Biochemist: A tryptophan sits in this site on bacterial peptide methionine sulfoxide reductase MsrB, an enzyme that repairs oxidized methionine.

The target sequence is: MRNWEAGEVKIFDYKSETEVTVDRIVKPEEEYGKQLPADVFRIVREQGTETPFSGKYVDHRQKGIYRCVVCGTDLFLSDAKFESGTGWPSFSQPVSPLNILEESDMSGGMVRTEVRCARCGSHLGHVFDDGPKPTGMRYCMNSAALAFEGIP

The starting minibinder, 63 residues in three helices, is: MHPALRELYFLAMQGGTDPEKMEEKIAEVEAEFGKLTPKEQRFFEDIKRAWRRYQRRRRRRRQ

A model of the two together, with the target as the first chain:
């Protein structure tokens, strides 16, 4: 696991609207392999490629919250979701910058900014600066990395 | 990954994807199909299928 160690992390909890300190989730990779469907594991633990346009949340418009599929950390609200015309679901901002990590990614012959879950370190996708105002950001996420819960 | 296929993938990643440009890049990869590995061929076919299904859904919503 890339630079991932036991410890505590502060995250924003959307339901309570508070910052909470929680334990980081650290497991051997083979434990994730047993718990996750193979296609999810390949994407969130191995930084694999989700087929563009195929994800269940590309066209998804229901009001609610998107959480990390691995650990359940709150990541994005539907209010931040926008139609980008790309092959993956796009968000203008996370529920909190505390809940994600942004890291340089030199893979694939280009420089991108990887987005990881702050609690479990799972690969979520990439962020670009070509998003809508006011944030200017486009968080381009793999559907397989997200679990949705509807909110009335 | 074969360069043409990688370009198609990155085009799908860019904001405001132009359907005509996507179809042009698909055609370019199709012309190189025999040079793709079996894994790349499967990935390309999956992208093409998903893209066309997505475009059909978009057209229905506009109508």
């Amino acid at each position: 696991m890339r630079n991932w160690e036991a410890g505590e992390v502060k995250i924003f909890d959307y339901k309570s609207e508070t910052e909470v300190t929680v334990d980081r989730i650290v497991k051997p990779e083979e434990e994730y392999g047993k718990q996750l469907p193979a296609d999810v594991f390949r994407i969130v633990r191995e930084q694999g490629t989700e087929t563009p346009f195929s994800g269940k949340y590309v066209d998804h418009r229901q009001k609610g919250i998107y959480r990390c599929v691995v650990c359940g950390t709150d990541l994005f609200l539907s209010d931040a979701k926008f139609e980008s015309g790309t092959g993956w679901p796009s968000f203008s901002q996370p529920v909190s910058p505390l809940n994600i990590l942004e890291e340089s990614d030199m893979s694939g012959g280009m420089v991108r900014t990887e987005v990881r879950c702050a609690r479990c370190g799972s690969h979520l996708g990439h962020v670009f600066d070509d998003g809508p105002k006011p944030t200017g950001m486009r968080y381009c996420m793999n559907s397989a990395a997200l679990a949705f819960e509807g909110i009335p | 990954m074969h360069p043409a296929l990688r370009e198609l993938y990155f085009l799908a990643m860019q904001g405001g994807t132009d359907p005509e440009k996507m179809e042009e890049k698909i055609a370019e990869v199709e012309a190189e199909f025999g040079k793709l590995t079996p894994k790349e061929q499967r990935f390309f076919e999956d992208i093409k299928r998903a893209w066309r299904r997505y475009q059909r859904r978009r057209r229905r919503r506009r109508q």

How do they meet?

Structural biologist: The structures are modeled, so every effect on binding is a prediction drawn from them and not a measurement. That tryptophan, target Trp88, meets Tyr9, Ala12 and Met13 of binder helix 1. Helix 3 runs across the target's Pro52 and Phe53 toward its Asp59.

Biochemist: What happens with Tyr54→His and Arg61→Asn in binder helix 3?

Structural biologist: Predicted affinity is lower. Tyr54 lies against target Phe53, Val58 and Asp59; the smaller histidine keeps Phe53 and hydrogen-bonds to Asp59 but loses Val58. Asn61 removes a close approach of like charges with the target's own Arg61, yet gives up a salt bridge to Asp59. Either loss could matter.

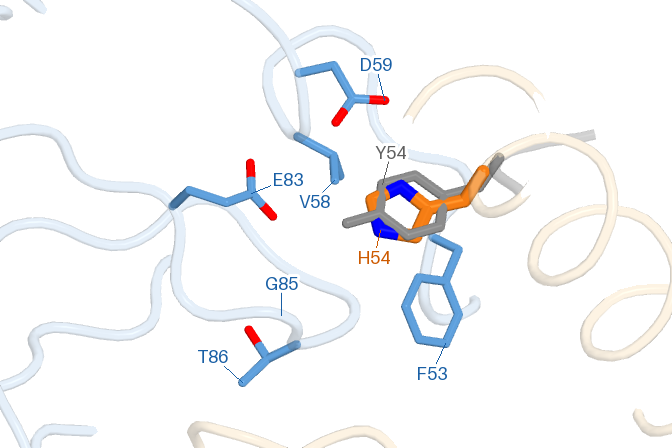
Binder Tyr54→His, with the old side chain gray, the new one orange, and target residues including Phe53, Val58 and Asp59 blue. The close-ups each come from a single predicted structure, whose polar contacts are dashed; some don't hold up in repeat predictions, and the text doesn't count them.

Biochemist: And Arg6→Phe, Glu24→Ala and Arg62→Gln, again on the starting binder?

Structural biologist: Predicted binding is about the same, so the start remains the working design. In helix 1, Arg6 only grazes target Gly108, whereas phenylalanine reaches target Met110. Binder Met13 also gains Met110, but Ala12 loses target Trp88, perhaps offsetting that. Positions 24 and 62 make no lasting contact either way.

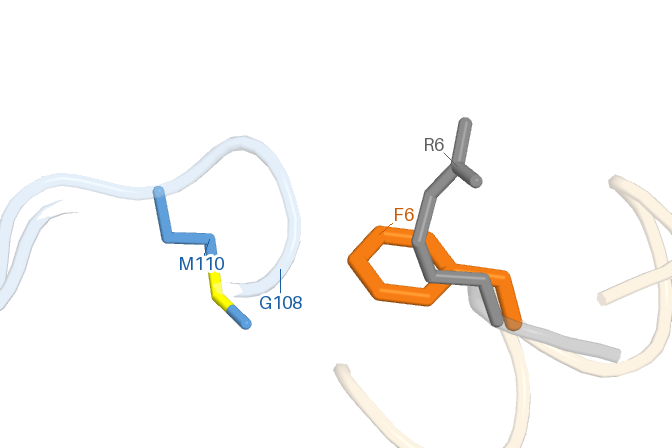
Binder Arg6→Phe beside target Gly108 and Met110.

Biochemist: How about Phe10→Ala, Ile47→Leu and Ala50→Asn?

Structural biologist: That variant is far less likely to bind, by the model, and has no reliable placement on the target. Originally, Phe10 covers target Met110, Ile47 meets Pro52, and Ala50 fits against Phe53 and Ser54. Asparagine may be too large and polar for that fit, though the replacements cannot be separated.

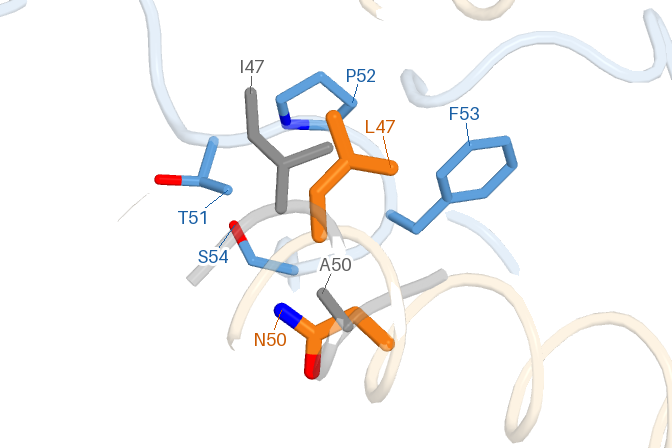
Binder Ala50→Asn and Ile47→Leu with target Pro52, Phe53 and Ser54.

Biochemist: What of Arg6→Thr, Ile47→His and Tyr54→Phe?

Structural biologist: The variant underperforms in silico, for reasons the contacts leave unclear. Phe54 keeps the tyrosine's partners, His47 touches target Phe53 as well as Pro52, and Thr6 stays off the interface. A polar imidazole against those nonpolar rings may carry a cost, as may losing the tyrosine hydroxyl.

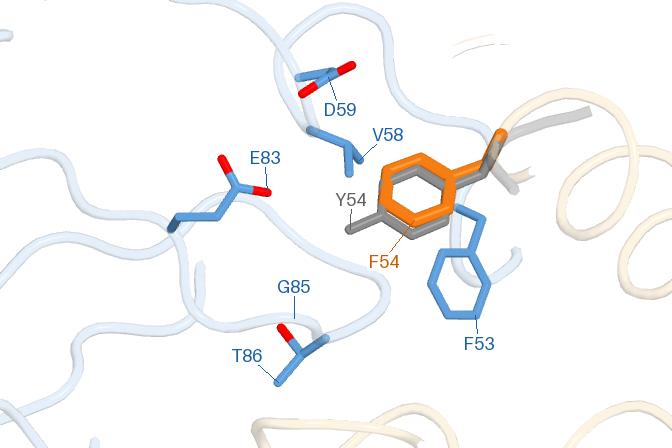
Binder Tyr54→Phe near target Phe53, Val58 and Asp59.

Biochemist: Suppose helix 1 takes Phe10→Met and Met13→Glu.

Structural biologist: The pair is predicted to stabilize the complex, and this becomes the working design. Met10 preserves the contact with target Met110. Like the methionine before it, Glu13 rests on target Trp88 and Phe128 and hydrogen-bonds through its backbone to Arg138, but it turns simple packing against Arg112 into a salt bridge. That charge pairing is the likeliest explanation, although Met10 may contribute.

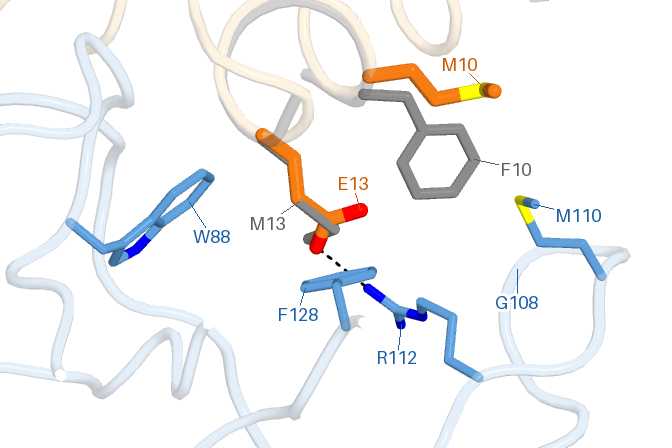
Binder Met13→Glu and Phe10→Met among target Trp88, Met110, Arg112 and Phe128.

Biochemist: From there, what do Arg6→Phe, Gln14→Arg and Arg58→Met do?

Structural biologist: Predicted affinity is higher, and all three are carried forward. Each engages a position that made little or no contact: Phe6 meets target Met110, Arg14 lies against Phe128, and Met58 in helix 3 reaches Asp59. Binder Tyr54 lets go of Asp59, while binder Arg61 gains a hydrogen bond to that residue's backbone and Thr17 settles against target Gly85. A broader interface may explain the gain, but Phe6 appeared earlier without net benefit, so it cannot simply take the credit.

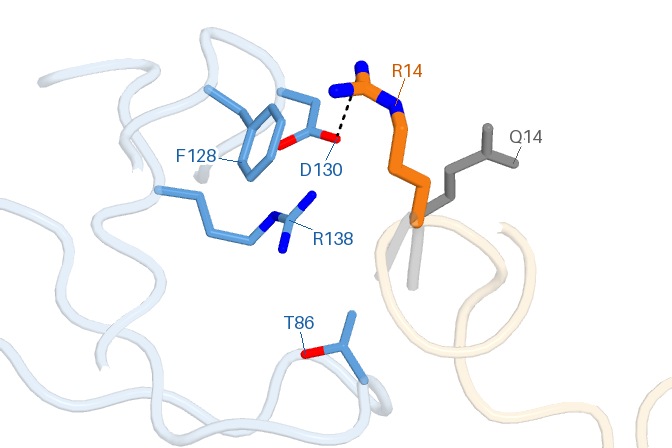
Binder Gln14→Arg near target Phe128, Asp130 and Arg138.

Biochemist: What about the binder's loops, with Gly16→Ile, Leu36→Met and Thr37→Ser?

Structural biologist: This is a better predicted binder and the new working design. Gly16 only brushes target Gly85, and none of the new side chains holds a target contact. Elsewhere, binder Thr17 trades packing against Gly85 for a hydrogen bond to its backbone, and Phe43 gains target Thr51. The effect may be indirect, through loop shape.

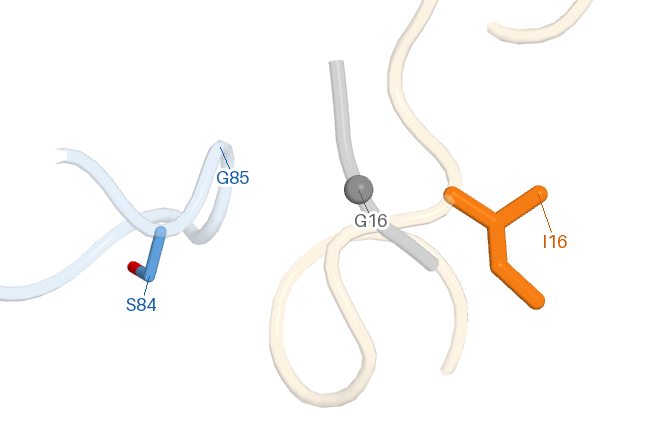
Binder Gly16→Ile beside target Ser84 and Gly85.

Biochemist: How does it respond to Glu13→Phe, Ile47→Tyr and Met58→Lys?

Structural biologist: Predicted affinity is much lower. Phe13 retains target Trp88 and Phe128 but cannot form the Arg112 salt bridge, and Lys58 leaves Asp59. Tyr47 adds target Phe53 to its Pro52 contact, while binder Met22 loses Phe53, possibly crowded out. Binder Phe6 and Phe43 also lose target Met110 and Thr49, respectively.

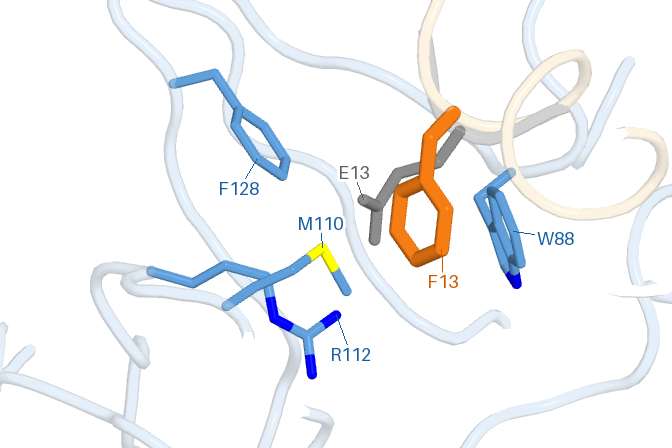
Binder Glu13→Phe with target Trp88, Arg112 and Phe128.

Biochemist: And Glu13→Asp with Phe43→His and Ile47→Asn?

Structural biologist: These are predicted to destabilize the complex severely, leaving no trustworthy bound arrangement. Aspartate keeps the charge but is one methylene shorter, which may limit its reach to target Arg112. The other replacements put polar groups where Phe43 and Ile47 cover target Pro52, so aspartate alone cannot be blamed.

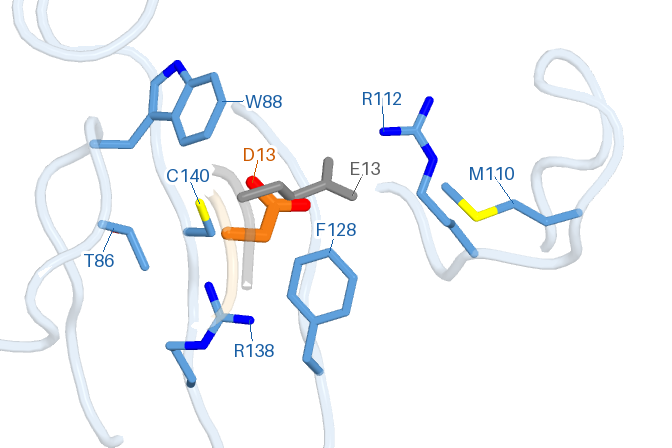
Binder Glu13→Asp amid target Trp88, Arg112, Phe128 and Arg138.

Biochemist: What if Glu13→Met and Ile16→Gly restore two starting residues, alongside Ala50→Gly?

Structural biologist: The result is a much poorer predicted binder. Met13 contacts target Trp88, Met110 and Phe128 but lacks the salt bridge, while Gly16 regains a backbone hydrogen bond with target Ser84. Gly50 loses target Ser54 and scarcely reaches Phe53. Removing alanine's methyl may both leave a gap and loosen helix 3, adding to the cost of the lost charge.

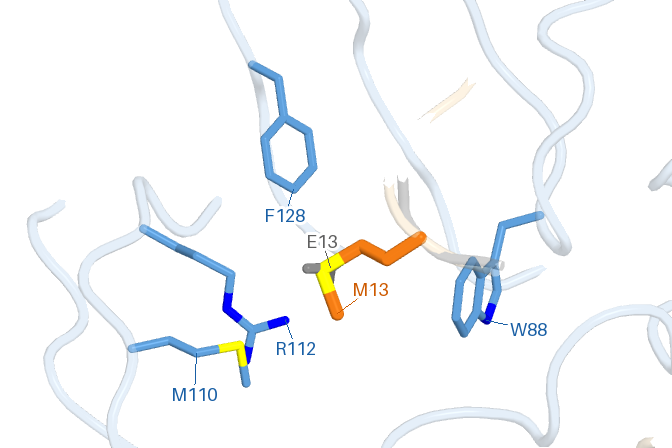
Binder Glu13→Met next to target Trp88, Met110, Arg112 and Phe128.

Biochemist: Take Ile47→Leu, Ala50→Gly and Trp51→Gln, all in helix 3.

Structural biologist: By the model, binding is far less likely, and no dependable pose emerges. In the working design, Ile47 covers target Pro52 while Ala50 and Trp51 both meet Phe53. Glycine and glutamine remove much of that nonpolar surface, and leucine branches differently, so the fit around both rings probably suffers.

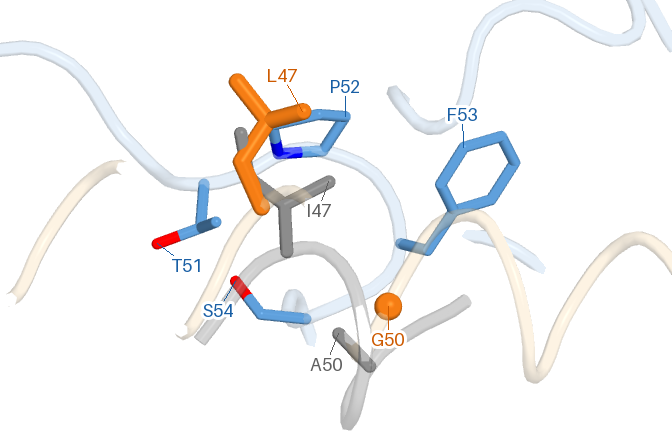
Binder Ala50→Gly and Ile47→Leu by target Pro52, Phe53 and Ser54.

Biochemist: What comes of Tyr9→Leu, Ile47→Val and Trp51→Ala?

Structural biologist: This variant underperforms badly in silico. Leu9 keeps target Pro52 and Trp88 but loses Thr49. Val47 and Ala51 still touch target Pro52 and Phe53, respectively, with less surface to offer. Binder Ala12 loses Phe53 and its backbone hydrogen bond with target Gly87, while binder Thr17 and Tyr54 find new partners. I infer that the smaller side chains let the binder shift.

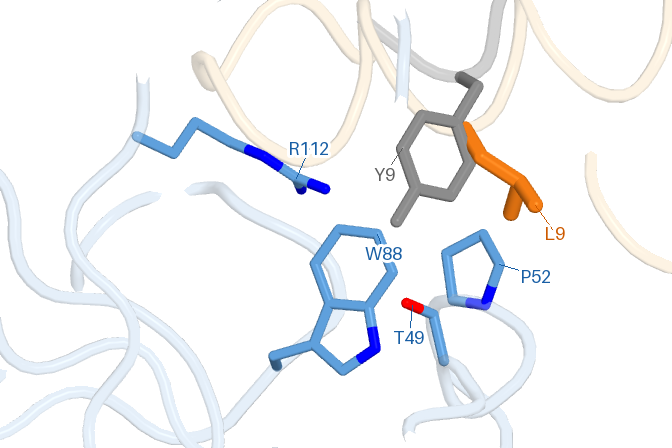
Binder Tyr9→Leu with target Thr49, Pro52 and Trp88.

Biochemist: How do Met10→Leu, Gly15→His and Arg57→His fare?

Structural biologist: Together they give far lower predicted affinity. Leu10 still meets target Met110. His57 keeps a hydrogen bond and packing with target Asp59 in place of arginine's salt bridge. In the loop, Gly15 skims target Ser84 through Thr86, whereas histidine reaches Asp130 and Arg138. Binder Thr17 loses target Phe53, so the loop may need glycine's backbone freedom.

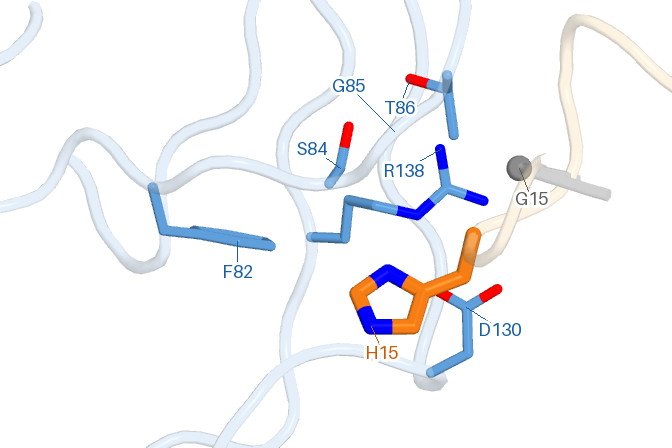
Binder Gly15→His near target Ser84, Thr86, Asp130 and Arg138.

Biochemist: And Thr17→Tyr with Met58→Lys?

Structural biologist: They are predicted to destabilize the complex greatly. Thr17 touches target Phe53 and hydrogen-bonds to the Gly85 backbone; tyrosine merely leans on Gly85, its hydroxyl presumably too far out. Lys58 swaps contact with target Asp59 for a salt bridge to Glu83, but binder Arg61 loses its own bridge to Glu83, so that may bring no net gain.

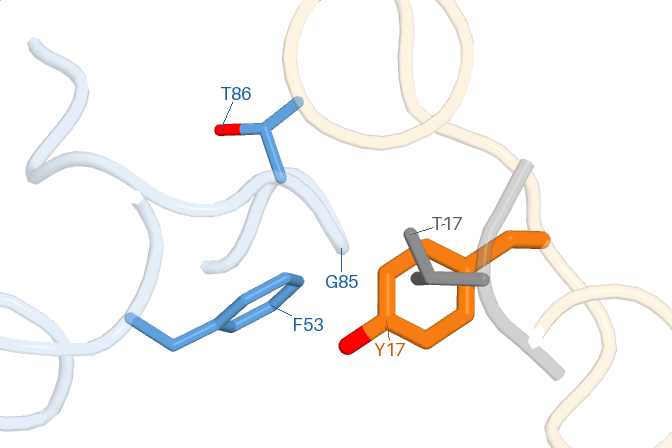
Binder Thr17→Tyr beside target Phe53, Gly85 and Thr86.

Biochemist: What about Tyr9→Trp, Glu13→Ile and Tyr54→Ala?

Structural biologist: That makes a far poorer predicted binder. Despite its size, Trp9 makes only glancing contacts where tyrosine sits against target Thr49, Pro52 and Trp88. Ile13 keeps Trp88 and Phe128 without the Arg112 salt bridge, and Ala54 loses target Val58 and nearly loses Phe53. Both contacting helices appear to suffer.

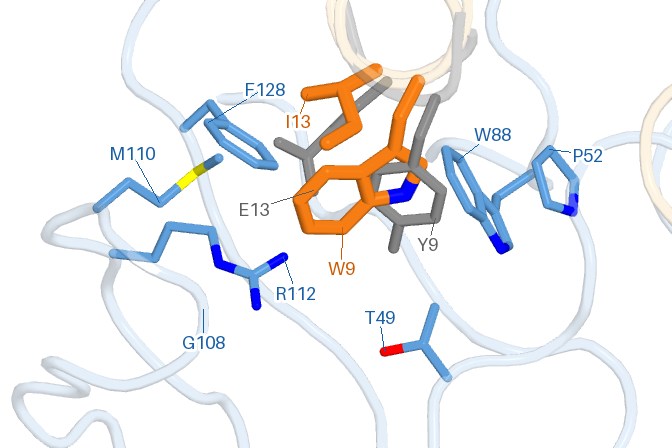
Binder Glu13→Ile and Tyr9→Trp among target Pro52, Trp88, Arg112 and Phe128.

Biochemist: And Ala12→Glu, Phe43→Tyr and Asp46→Leu?

Structural biologist: The variant is much less likely to bind, by the model, and cannot be placed with confidence. Ala12 nestles among target Pro52, Phe53 and Trp88, where a larger, charged side chain probably has no room. Tyr43 adds a hydroxyl to a ring that meets target Thr49, Thr51 and Pro52, and Leu46 replaces a residue that hardly reaches Thr51. Either could contribute.

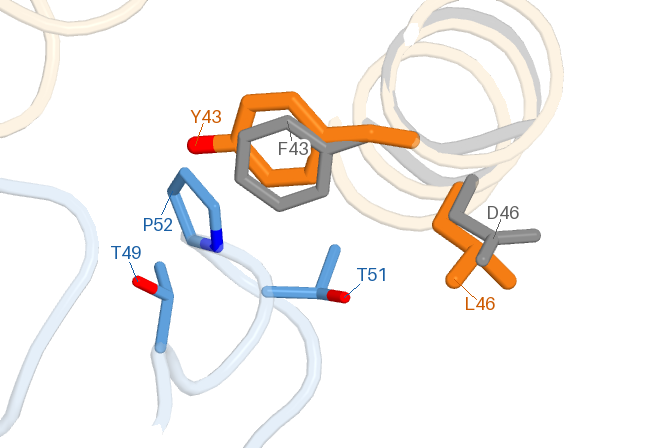
Binder Phe43→Tyr and Asp46→Leu, laid onto the working design's pose, with target Thr49, Thr51 and Pro52.

Biochemist: Which design comes out best overall?

Structural biologist: The one carrying Arg6→Phe, Phe10→Met, Met13→Glu, Gln14→Arg, Gly16→Ile, Leu36→Met, Thr37→Ser and Arg58→Met. It far outperforms the start in silico, with a confidently modeled interface.

Its sequence is: MHPALFELYMLAERGITDPEKMEEKIAEVEAEFGKMSPKEQRFFEDIKRAWRRYQRRMRRRRQ

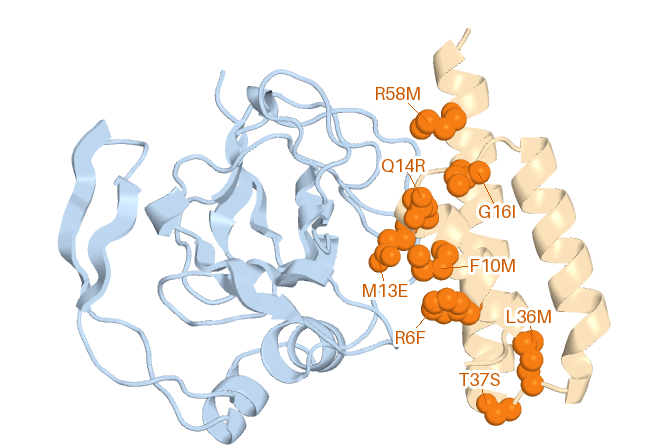
The whole final complex, with the target pale blue, the binder pale orange, and side chains that differ from the start as orange spheres.

Biochemist: So what does this target want from a binder?

Structural biologist: The predictions favor a close nonpolar fit around target Pro52, Phe53 and Trp88. The binder supplies it with small alanines at 12 and 50, surrounded by Tyr9, Met22, Phe43, Ile47, Trp51 and Tyr54. They also favor glutamate at 13 to pair with target Arg112, hydrophobic side chains at 6 and 10 for target Met110, Thr17 for the target's Gly85 backbone, and Arg57 and Met58 beside its Asp59.

Because the replacements come in groups, each preference is an inference. Still, the predictions argue against polar residues over target Pro52, trimming the binder's aromatics, resizing those two alanines, removing the charge at 13, and putting bulky rings at loop positions 15 and 17.